How can an antibody hold on to a surface that is mostly charged or polar? The site considered here, on a bacterial flavin reductase-like domain-containing protein, mixes arginines, acidic side chains and a glycine-rich loop. Such groups are comfortable in water, so a binder that covers them has to supply partners of suitable charge and shape.

Target sequence: MVEYDDFRSGMRRLAAGVSIISTMGNDGPLGITATAVTSLSPDPPSVLCCVNKNLRVGNAIQDNRRFCLNMLRQEHHELARRFAGMDGHRGPDKFSEGGWVDLPSGTPALSDSLVSFDCELDRVIEAGTHYVLIGRITEIRLGELGNPLVYCDGTFSSLLPL

The binder is an antibody Fv, made of the variable domains of a heavy chain (HC) and a light chain (LC).

Starting design: VH: QVQLVQSGAEVKKPGSSVKVSCKASGYTFTDYLINWVRQAPGQGLEWMGEIHPQDGKAYYNEKFKAKATITADKSTSTAYMELSSLRSEDTAVYYCARSPTLQMNYFDYWGQGTTVTVSS VL: DIQMTQSPSSLSASVGDRVTITCRASQDIYNELNWYQQKPGKAPKLLIYYADKLQSGVPSRFSGSGSGTDFTFTISSLQPEDIATYFCQQGEYSPLTFGGGTKVEIK

Backbone model:
């Protein structure tokens, strides 16, 4: 059996792009910083993300069947900290910074993201501590080119092309 | 084994300062927040603030923003809280406590507490 | 700030009794409610997180329930080692806030 600390040490080696998963809850917008995200399929166009089962955002997505995946720029590192619970802001107060707009679907999206994928929830899989959320992309909001925000070894970073 | 070990009790005069330490072991120090919580004699618990040791950024309960300075040293896996301009009402037990990141706002491991006594 | 009102402030019960403590938030905190045990002279210890999740190593006689503004902590069969003060804590809004505590004694 793998010990929890060994698992965490191993996962720190995984370099990942940083996104904010956003949705509209009954009492206002909800969101969470996430690195467990990936393209799933081009047909149908879909993405996959993982959210801790204890967080409200996952339950809200299941209730309203929608979320937006907002891929972040390097300049968004403070916003990423906020939506990760690292800056003392909690709940709806997290949305007091950043350029948040409501998409036609009613889902909040980050106006200056690298790209935002507006999704309809297709499938939910419970897996250990997390939900695996599969979203069918219904609209893409492509932003300007720029350097993505990356998370590796406990640190927010940016890319340098080879 | 996760441990948070705090510095020993302090007796201070009004107007002075004190710096309490919290040494972490048994986990990756930079993966978790360190929080400070005070408990005045016979009173409940008050959250004072938090720090993310990886970047050294601290966030405070507004009530304590002028009183406390929270720092961390990654190389020694130690968090610190300095209390300035001590007054008798600052007499309390001060705890450090660990919390996960990513909106998990519970304190899963606590230090043993440091008693700070301010008396004239 | 979110006010957390715990009741009762103290109680006495016999070994084997079911003990119930309540915690009320001044506004909706959803499931962001945690419970701690503090024995005399010791640091608090996490028992329950997210209203109803039992922390690893905590005996199953401890449980929590509730959502929104009203939360309940239960000890199904009180044991002598359960003499302590119990605190609730909300995690939804900054600053994080605690209830005033409930002192549990054996009569």
């Amino acid at each position: 059996m793998v010990e929890y600390d060994d698992f965490r040490s191993g996962m720190r080696r995984l370099a990942a792009g940083v996104s904010i998963i956003s949705t509209m809850g009954n009492d206002g917008p909800l969101g969470i910083t996430a690195t467990a995200v990936t393209s799933l399929s081009p047909d149908p166009p879909s993405v996959l993300c993982c959210v801790n089962k204890n967080l409200r955002v996952g339950n809200a997505i299941q209730d309203n069947r929608r979320f937006c995946l907002n891929m972040l720029r390097q300049e968004h590192h403070e916003l990423a900290r906020r939506f990760a619970g690292m800056d003392g802001h909690r709940g709806p107060d997290k949305f007091s910074e950043g350029g948040w707009v409501d998409l036609p679907s009613g889902t909040p999206a980050l106006s200056d993201s690298l790209v935002s994928f507006d999704c309809e929830l297709d499938r939910v899989i419970e897996a250990g501590t997390h939900y695996v959320l599969i979203g069918r992309i219904t609209e893409i909001r492509l932003g300007e080119l720029g350097n993505p925000l990356v998370y590796c070894d406990g640190t927010f970073s940016s890319l340098l092309p080879l | 084994q996760v441990q948070l070990v705090q510095s020993g009790a302090e007796v201070k005069k009004p107007g002075s300062s004190v710096k309490v330490s919290c040494k972490a072991s048994g986990y990756t120090f930079t993966d978790y927040l360190i929080n400070w919580v005070r408990q005045a004699p016979g009173q409940g618990l008050e959250w004072m603030g938090e720090i993310h040791p990886q970047d050294g950024k601290a966030y405070y309960n507004e009530k304590f923003k002028a009183k406390a300075t929270i720092t961390a040293d990654k190389s020694t896996s130690t968090a610190y809280m300095e209390l300035s301009s001590l007054r008798s009402e600052d007499t309390a037990v001060y705890y450090c406590a660990r919390s996960p990141t990513l909106q998990m706002n519970y304190f899963d491991y606590w230090g043993q507490g440091t008693t700070v006594t301010v008396s004239s | 700030d979110i006010q957390m009102t715990q009741s009762p402030s103290s109680l006495s019960a016999s070994v084997g009794d079911r003990v119930t403590i309540t915690c009320r938030a001044s506004q909706d905190i959803y499931n962001e409610l945690n419970w701690y045990q503090q024995k005399p002279g010791k640091a608090p210890k996490l028992l329950i997180y997210y209203a109803d999740k039992l922390q690893s190593g905590v005996p199953s006689r401890f449980s929590g329930s509730g959502s929104g503004t009203d939360f309940t902590f239960t000890i199904s069969s009180l044991q002598p080692e359960d003499i302590a003060t119990y605190f609730c804590q909300q995690g939804e809004y900054s600053p994080l806030t605690f209830g005033g505590g409930t002192k549990v004694e054996i009569k």

Binder residues carry the label HC or LC and are numbered sequentially along each chain, without an antibody numbering scheme. Residues with no chain label belong to the target. All structures and outcomes here are computed, with a prediction rather than an assay deciding each answer. Every trial is built on the best design so far and compared with it, beginning with the starting design, which cannot be placed on the target with confidence.

Q: Is LC S94N predicted to reduce the binder's affinity for the target?

A: No, predicted affinity increases, and a defined complex emerges. In CDR-L3, LC N94 hydrogen bonds to the backbone of G88 and to R90, and also lies against R90. Asparagine reaches further than serine, and its amide can both donate and accept hydrogen bonds. That probably suits a loop presenting exposed backbone beside an arginine. The substitution is carried forward.

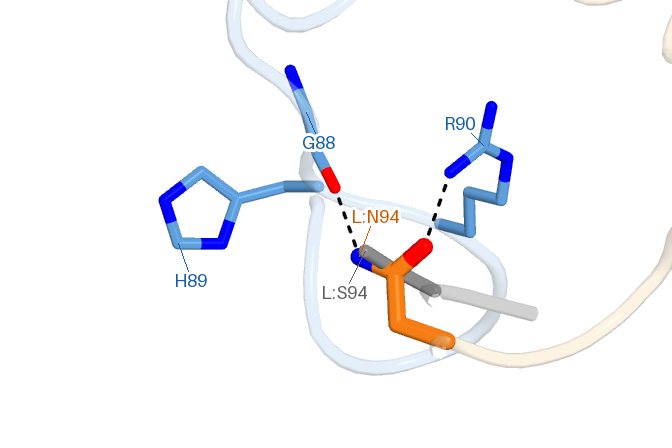
LC S94N beside G88, H89 and R90, with the old side chain in gray, the new one in orange and the target's residues in blue. Only one of the repeated predictions is pictured each time, with dashes for its possible hydrogen bonds; the description keeps to bonds found in a majority of the models.

Q: How does HC E50L + LC Y30R + LC N94W alter the way the binder is predicted to recognise the target?

A: Predicted recognition worsens greatly, and the binder no longer has a reliable placement. HC E50 in CDR-H2 forms a salt bridge with R90 that leucine cannot make. LC Y30 in CDR-L1 rests against D27 and R56, where an arginine would meet a like charge as well as an opposite one. Tryptophan at LC 94 replaces the amide that engages G88 and R90. Any of these could be responsible, and none is kept.

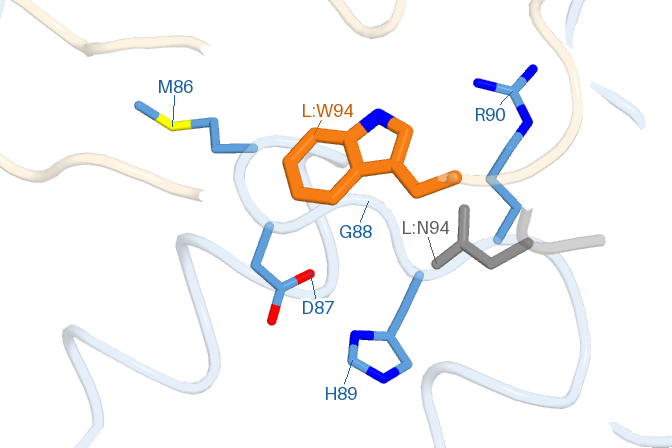
LC N94W beside the target loop from M86 to R90.

Q: Is the HC L102F variant predicted to bind the target more strongly?

A: No, it is predicted to bind more weakly. In CDR-H3, HC L102 packs against A84 at the end of a target helix, and their backbones share a hydrogen bond. With phenylalanine, the model cannot settle on a complex. The larger, stiffer ring may disturb that close approach in this version of the CDR. Leucine stays.

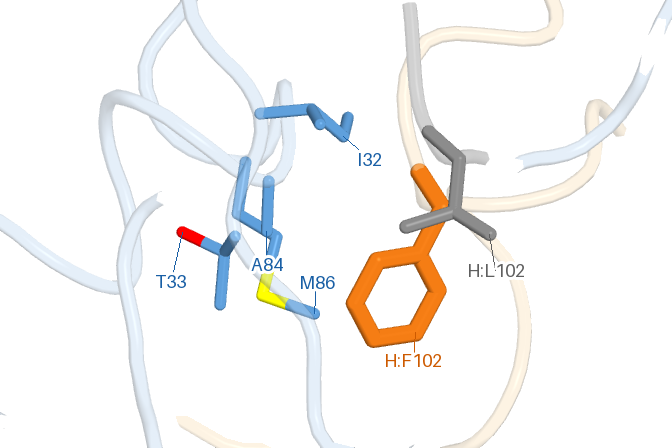
HC L102F with I32, T33, A84 and M86.

Q: Is the predicted effect of LC L96F on affinity enhancing, neutral or detrimental?

A: Strongly detrimental, by prediction. LC L96 in CDR-L3 lies against R90, and the variant yields no trustworthy complex. Aromatic rings often stack well on arginine, but they need room and a suitable angle. The space here seems to fit leucine better, and the substitution is dropped.

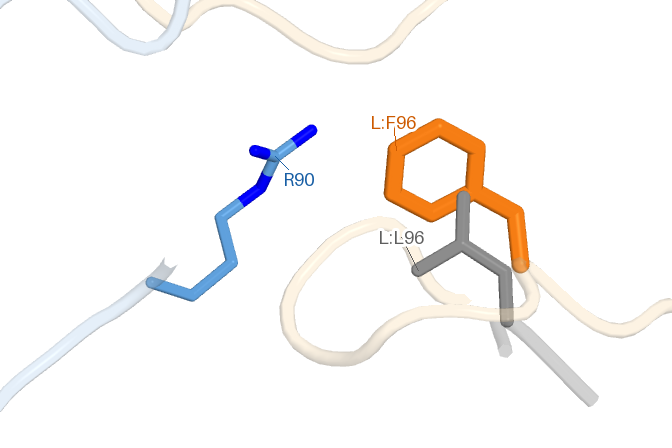
LC L96F next to R90.

Q: Does HC N105W + LC Y30E + LC L96E favour or disfavour predicted binding?

A: It heavily disfavours predicted binding, leaving the binder's position uncertain. HC N105 in CDR-H3 both hydrogen bonds to R90 and packs against it, and tryptophan puts a bulky ring in place of its amide. The glutamates replace LC L96 against R90 and LC Y30 against D27 and R56. Although acids might be expected to suit these arginines, the combination is discarded, with no way to divide the blame.

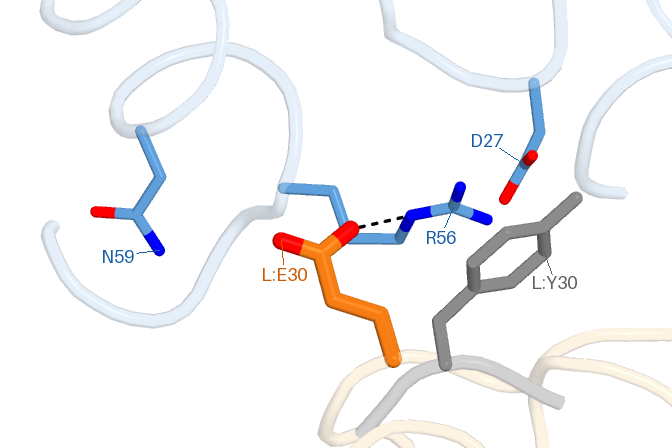
LC Y30E with D27, R56 and N59.

Q: Does HC L33I + HC Y59E + LC G91P reduce the binder's predicted affinity?

A: Yes, predicted affinity falls sharply, and no dependable complex remains. HC L33 in CDR-H1 only grazes G85, and LC G91 in CDR-L3 only grazes R90, though proline could reshape that CDR's backbone. HC Y59 in CDR-H2 covers D87 and G88, so glutamate there removes a flat ring and brings negative charge toward an aspartate. Repulsion is one possible cause among several. The set is dropped.

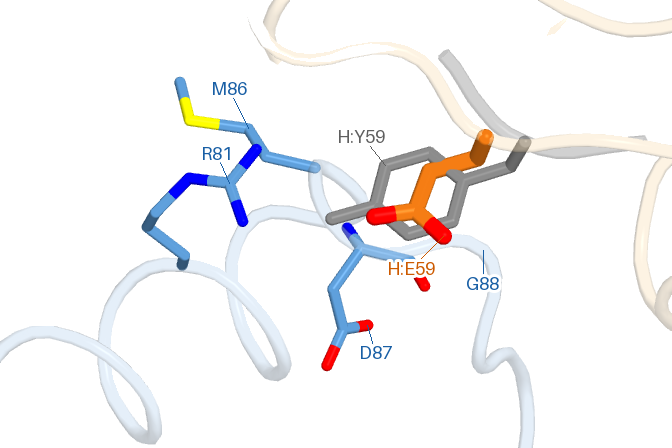
HC Y59E with R81, M86, D87 and G88.

Q: What does HC D55Y + HC Y59L do to predicted recognition of the target?

A: Predicted recognition becomes much worse, and the docking turns uncertain. HC D55 in CDR-H2 forms a salt bridge with R81 on a target helix, which neutral tyrosine cannot preserve. Leucine at HC 59 adds no charge but lacks the flat face that tyrosine lays on D87 and G88. Either loss could matter, and both original residues stay.

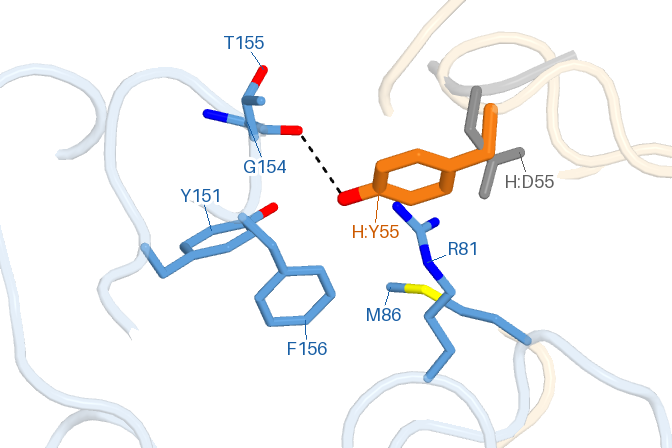
HC D55Y with nearby target residues including R81, M86, G154 and T155.

Q: Is the HC D55W + HC Y59F + LC Y50N variant expected to bind more strongly?

A: No, weaker binding is expected, again without a well-defined complex. Phenylalanine keeps the ring at HC 59, but tryptophan removes the charge that pairs HC 55 with R81. In CDR-L2, asparagine replaces the LC Y50 ring that rests on N54. Keeping HC 59 aromatic is not enough in this company, and the set is not retained.

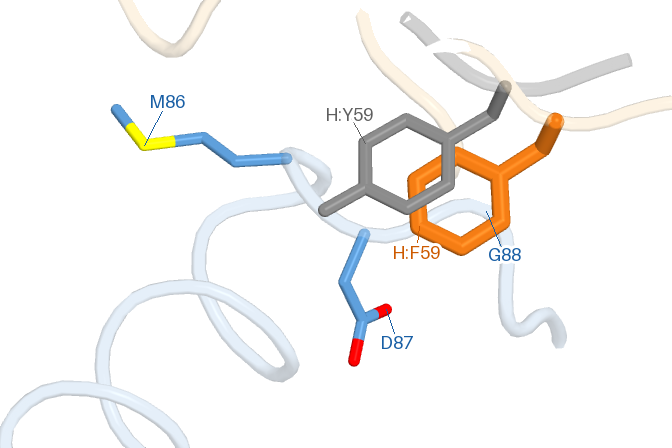
HC Y59F beside M86, D87 and G88.

Q: How should the computed effect of HC Y59I + LC Y30E on affinity be classed: enhancing, neutral or detrimental?

A: The computed effect is detrimental, and the binder has no clear placement. Both substitutions remove a tyrosine that lies on the target, HC Y59 over D87 and G88, and LC Y30 over D27 and R56. Broad rings may cover these polar patches better than a branched side chain or an acid, although neither change is tested alone. The tyrosines remain.

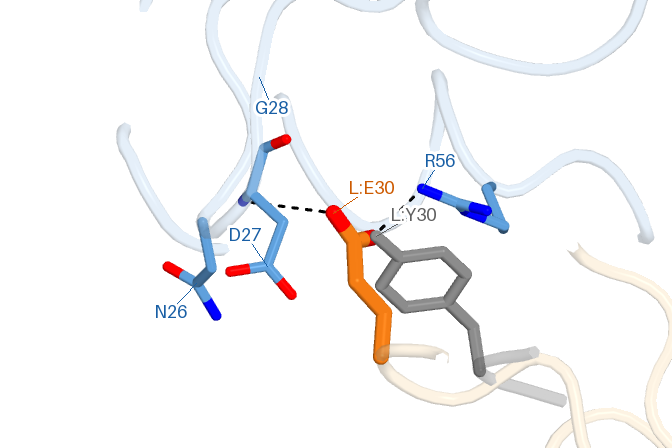
LC Y30E with N26, D27, G28 and R56.

Q: Does the prediction for HC S99R + HC L102F + HC M104E favour binding or disfavour it?

A: The prediction favours binding by a large margin. All three substitutions lie in CDR-H3. HC M104 simply packs against N52, whereas HC E104 hydrogen bonds to N52 and N54, a natural match between a carboxylate and amides. HC F102 lies on G85 and M86, replacing leucine's packing and backbone hydrogen bond at A84. HC R99 sits near the like charge of R90, where serine has no lasting contact. Elsewhere, HC Q54 gains a hydrogen bond to T155 and HC Q103 packs against L55.

Since HC L102F is unfavourable alone, its effect may depend on its neighbours, or their benefit may outweigh its cost. This trial cannot assign the credit. All three are carried forward.

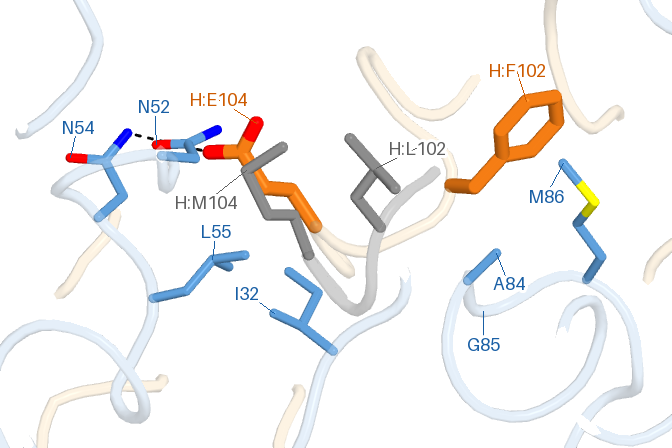
HC L102F and HC M104E with target residues including N52, N54, A84, G85 and M86.

Q: Is LC N31G + LC Y50K expected to lower affinity for the target?

A: Yes, a large drop in affinity is expected. LC N31 in CDR-L1 brushes N54, and glycine makes no lasting contact. LC K50 hydrogen bonds to the backbone of N54 but gives up the tyrosine's packing on that residue. HC R99 gains a hydrogen bond to the backbone of G85, while HC E104 loses its bond to N52. The new bonds apparently do not make up for the disturbance around the target's asparagines, and neither substitution is kept.

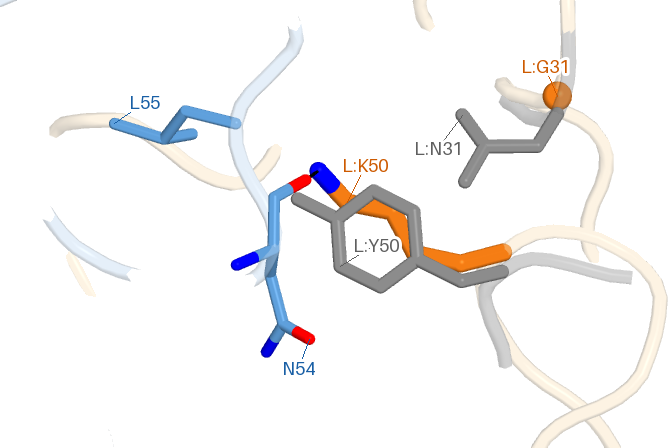
LC Y50K and LC N31G near N54 and L55.

Q: How does HC R99K change modelled recognition of the target?

A: Modelled recognition worsens greatly. Lysine keeps the positive charge but, unlike the arginine beside R90, has no persistent target contact. HC K57 gains packing on R81, yet the HC E50 salt bridge to R90, the HC H52 packing on M86 and the HC Q54 hydrogen bond to T155 all disappear. Charge alone is evidently insufficient, and arginine's flat guanidinium group may help organise the surrounding CDRs. Arginine stays.

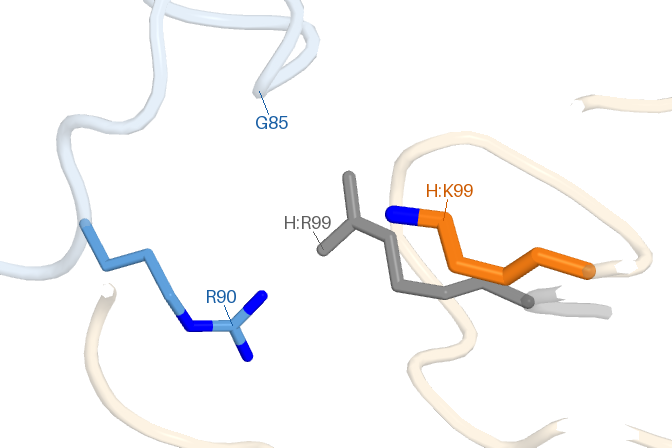
HC R99K near G85 and R90.

Q: Is the HC R99W variant predicted to hold the target more tightly?

A: No, its predicted hold is weaker. Tryptophan removes the like charge beside R90 but makes only glancing contact with it. HC H52 gains a hydrogen bond to R81 and HC T101 packs on M86, while HC D55 comes near the like charge of E78. HC F102 loses its packing on G85, HC Q103 its packing on A84, and HC E104 its hydrogen bond to N54. Bulk seems no substitute for arginine in keeping CDR-H3 seated, and the substitution is dropped.

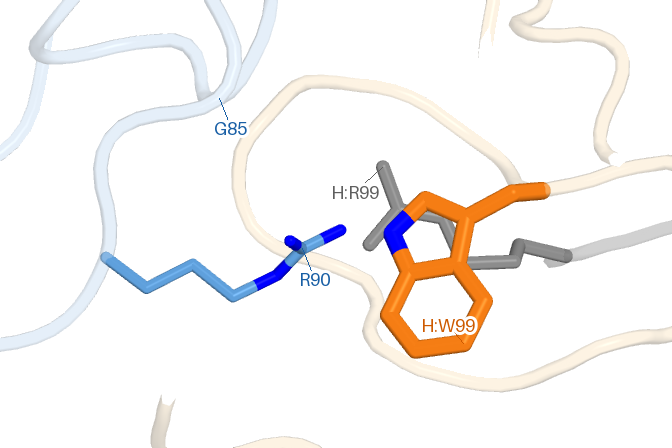
HC R99W near G85 and R90.

Q: Is HC K57R + LC E32D predicted to be enhancing, neutral or detrimental for affinity?

A: It is predicted to be enhancing. In CDR-H2, HC K57 forms a salt bridge with E78 while lying near the like charge of R81. Arginine keeps both relationships and adds packing against R81, plausibly because guanidinium groups can lie together when an acid offsets their charge. LC 32 in CDR-L1 has no lasting target contact as either glutamate or aspartate. The visible gain is at HC 57, but an indirect contribution from LC D32 cannot be excluded. Both are carried forward.

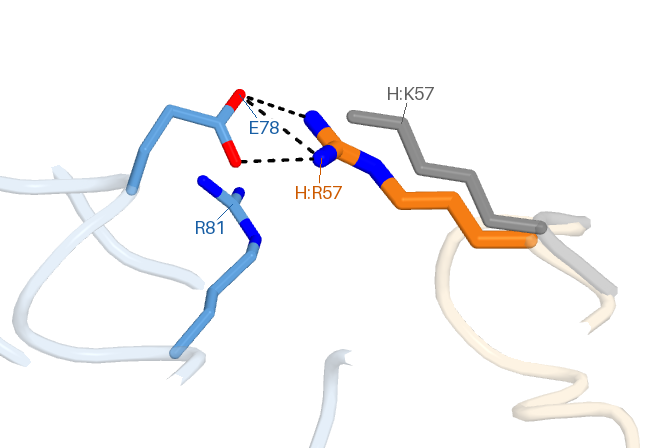
HC K57R with E78 and R81.

Q: Does HC E50S favour or disfavour modelled binding?

A: It disfavours modelled binding. The salt bridge to R90 is lost, and the short, neutral serine finds no steady partner. HC N105 also stops packing on R90, HC F102 leaves G85, and HC Y59 shifts from G88 to M86. New packing of LC E92 on R56 and LC N94 on G88 does not appear to compensate. The glutamate probably helps hold R90 among its other partners, and it stays.

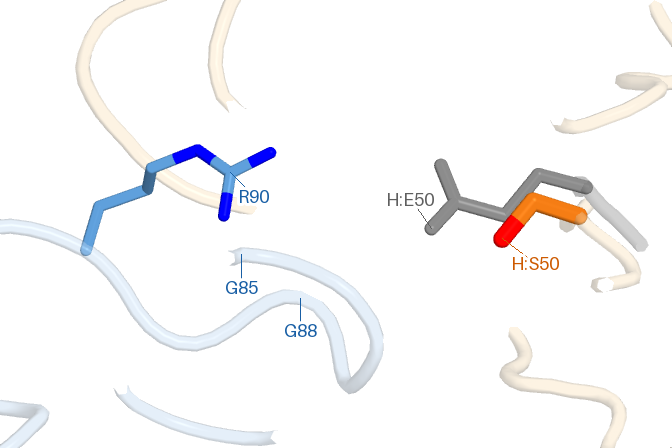
HC E50S with G85, G88 and R90.

Q: Does HC R99S reduce computed affinity for the target?

A: Yes, computed affinity decreases. Restoring the original serine removes the like charge near R90 and leaves no lasting contact there. LC Y93 gains a hydrogen bond to R56, while HC Q54 loses its bond to T155. This reversal shows that arginine itself contributes to the prediction. Its direct contact does not explain why, but its advantage over serine, lysine and tryptophan suggests a structural role. Arginine is retained.

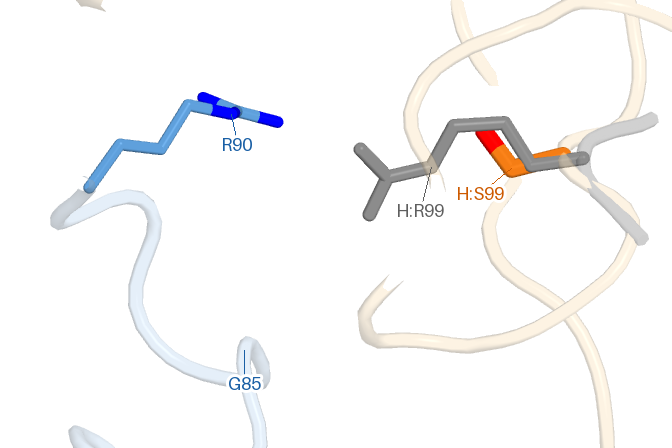
HC R99S near G85 and R90.

Q: How does LC L96E alter predicted recognition of the target?

A: Predicted recognition worsens, even though glutamate turns leucine's packing on R90 into a salt bridge. LC D28 also gains a salt bridge with R56, HC R99 a hydrogen bond to the backbone of G85, and HC Y59 packing on M86. Against this, packing is lost between HC H52 and M86, HC F102 and G85, and HC Q103 and A84. R90 already has HC E50 as a partner, so another acid may not repay the cost of leaving water. Taken with LC L96F, this suggests a need for a nonpolar side chain of moderate size. Leucine stays.

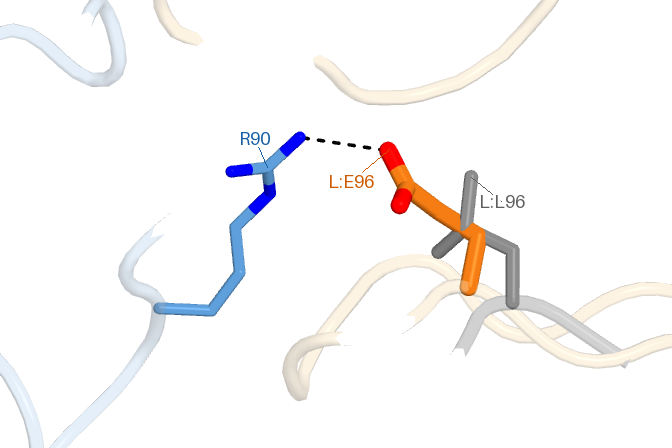
LC L96E next to R90.

The best design overall carries HC K57R + HC S99R + HC L102F + HC M104E + LC E32D + LC S94N. It is predicted to bind far better than the starting design, and its interface is modelled with confidence.

Final design: VH: QVQLVQSGAEVKKPGSSVKVSCKASGYTFTDYLINWVRQAPGQGLEWMGEIHPQDGRAYYNEKFKAKATITADKSTSTAYMELSSLRSEDTAVYYCARRPTFQENYFDYWGQGTTVTVSS VL: DIQMTQSPSSLSASVGDRVTITCRASQDIYNDLNWYQQKPGKAPKLLIYYADKLQSGVPSRFSGSGSGTDFTFTISSLQPEDIATYFCQQGEYNPLTFGGGTKVEIK

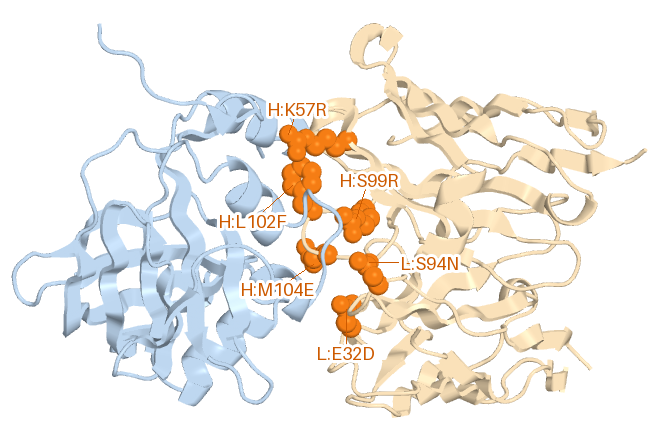
The whole final complex, with the target in pale blue, the binder in pale orange and the side chains that differ from the start as orange spheres.

The predictions favour a binder that surrounds R90 with complementary side chains: an acid at HC 50, amides at LC 94 and HC 105, and leucine at LC 96. Nearby, they prefer arginine at HC 99 despite its charge. The loop leading to R90 is covered by rings, with HC F102 on G85 and M86, HC H52 on M86, and HC Y59 on D87 and G88, although HC F102 appears in an improved design only alongside HC R99 and HC E104.

Around this core, the favoured design meets E78 and R81 with arginine at HC 57 and an acid at HC 55. It offers N52 and N54 an acid at HC 104, and keeps tyrosines at LC 50 against N54 and LC 30 against D27 and R56. Salt bridges from HC D31 to R8 and R12 and from LC E92 to R56, along with hydrogen bonds from HC Q103 to K94 and the backbone of F83 and A84, also support the modelled interface, though no trial varies those binder residues.

The predictions weigh against removing the acid at HC 50, putting a ring or an acid at LC 96, and treating lysine as equivalent to arginine at HC 99. They also disfavour every combination tried that replaces HC D55 or these interface tyrosines. On this target, they do not reward a new salt bridge or hydrogen bond that comes at the expense of the packing already in place.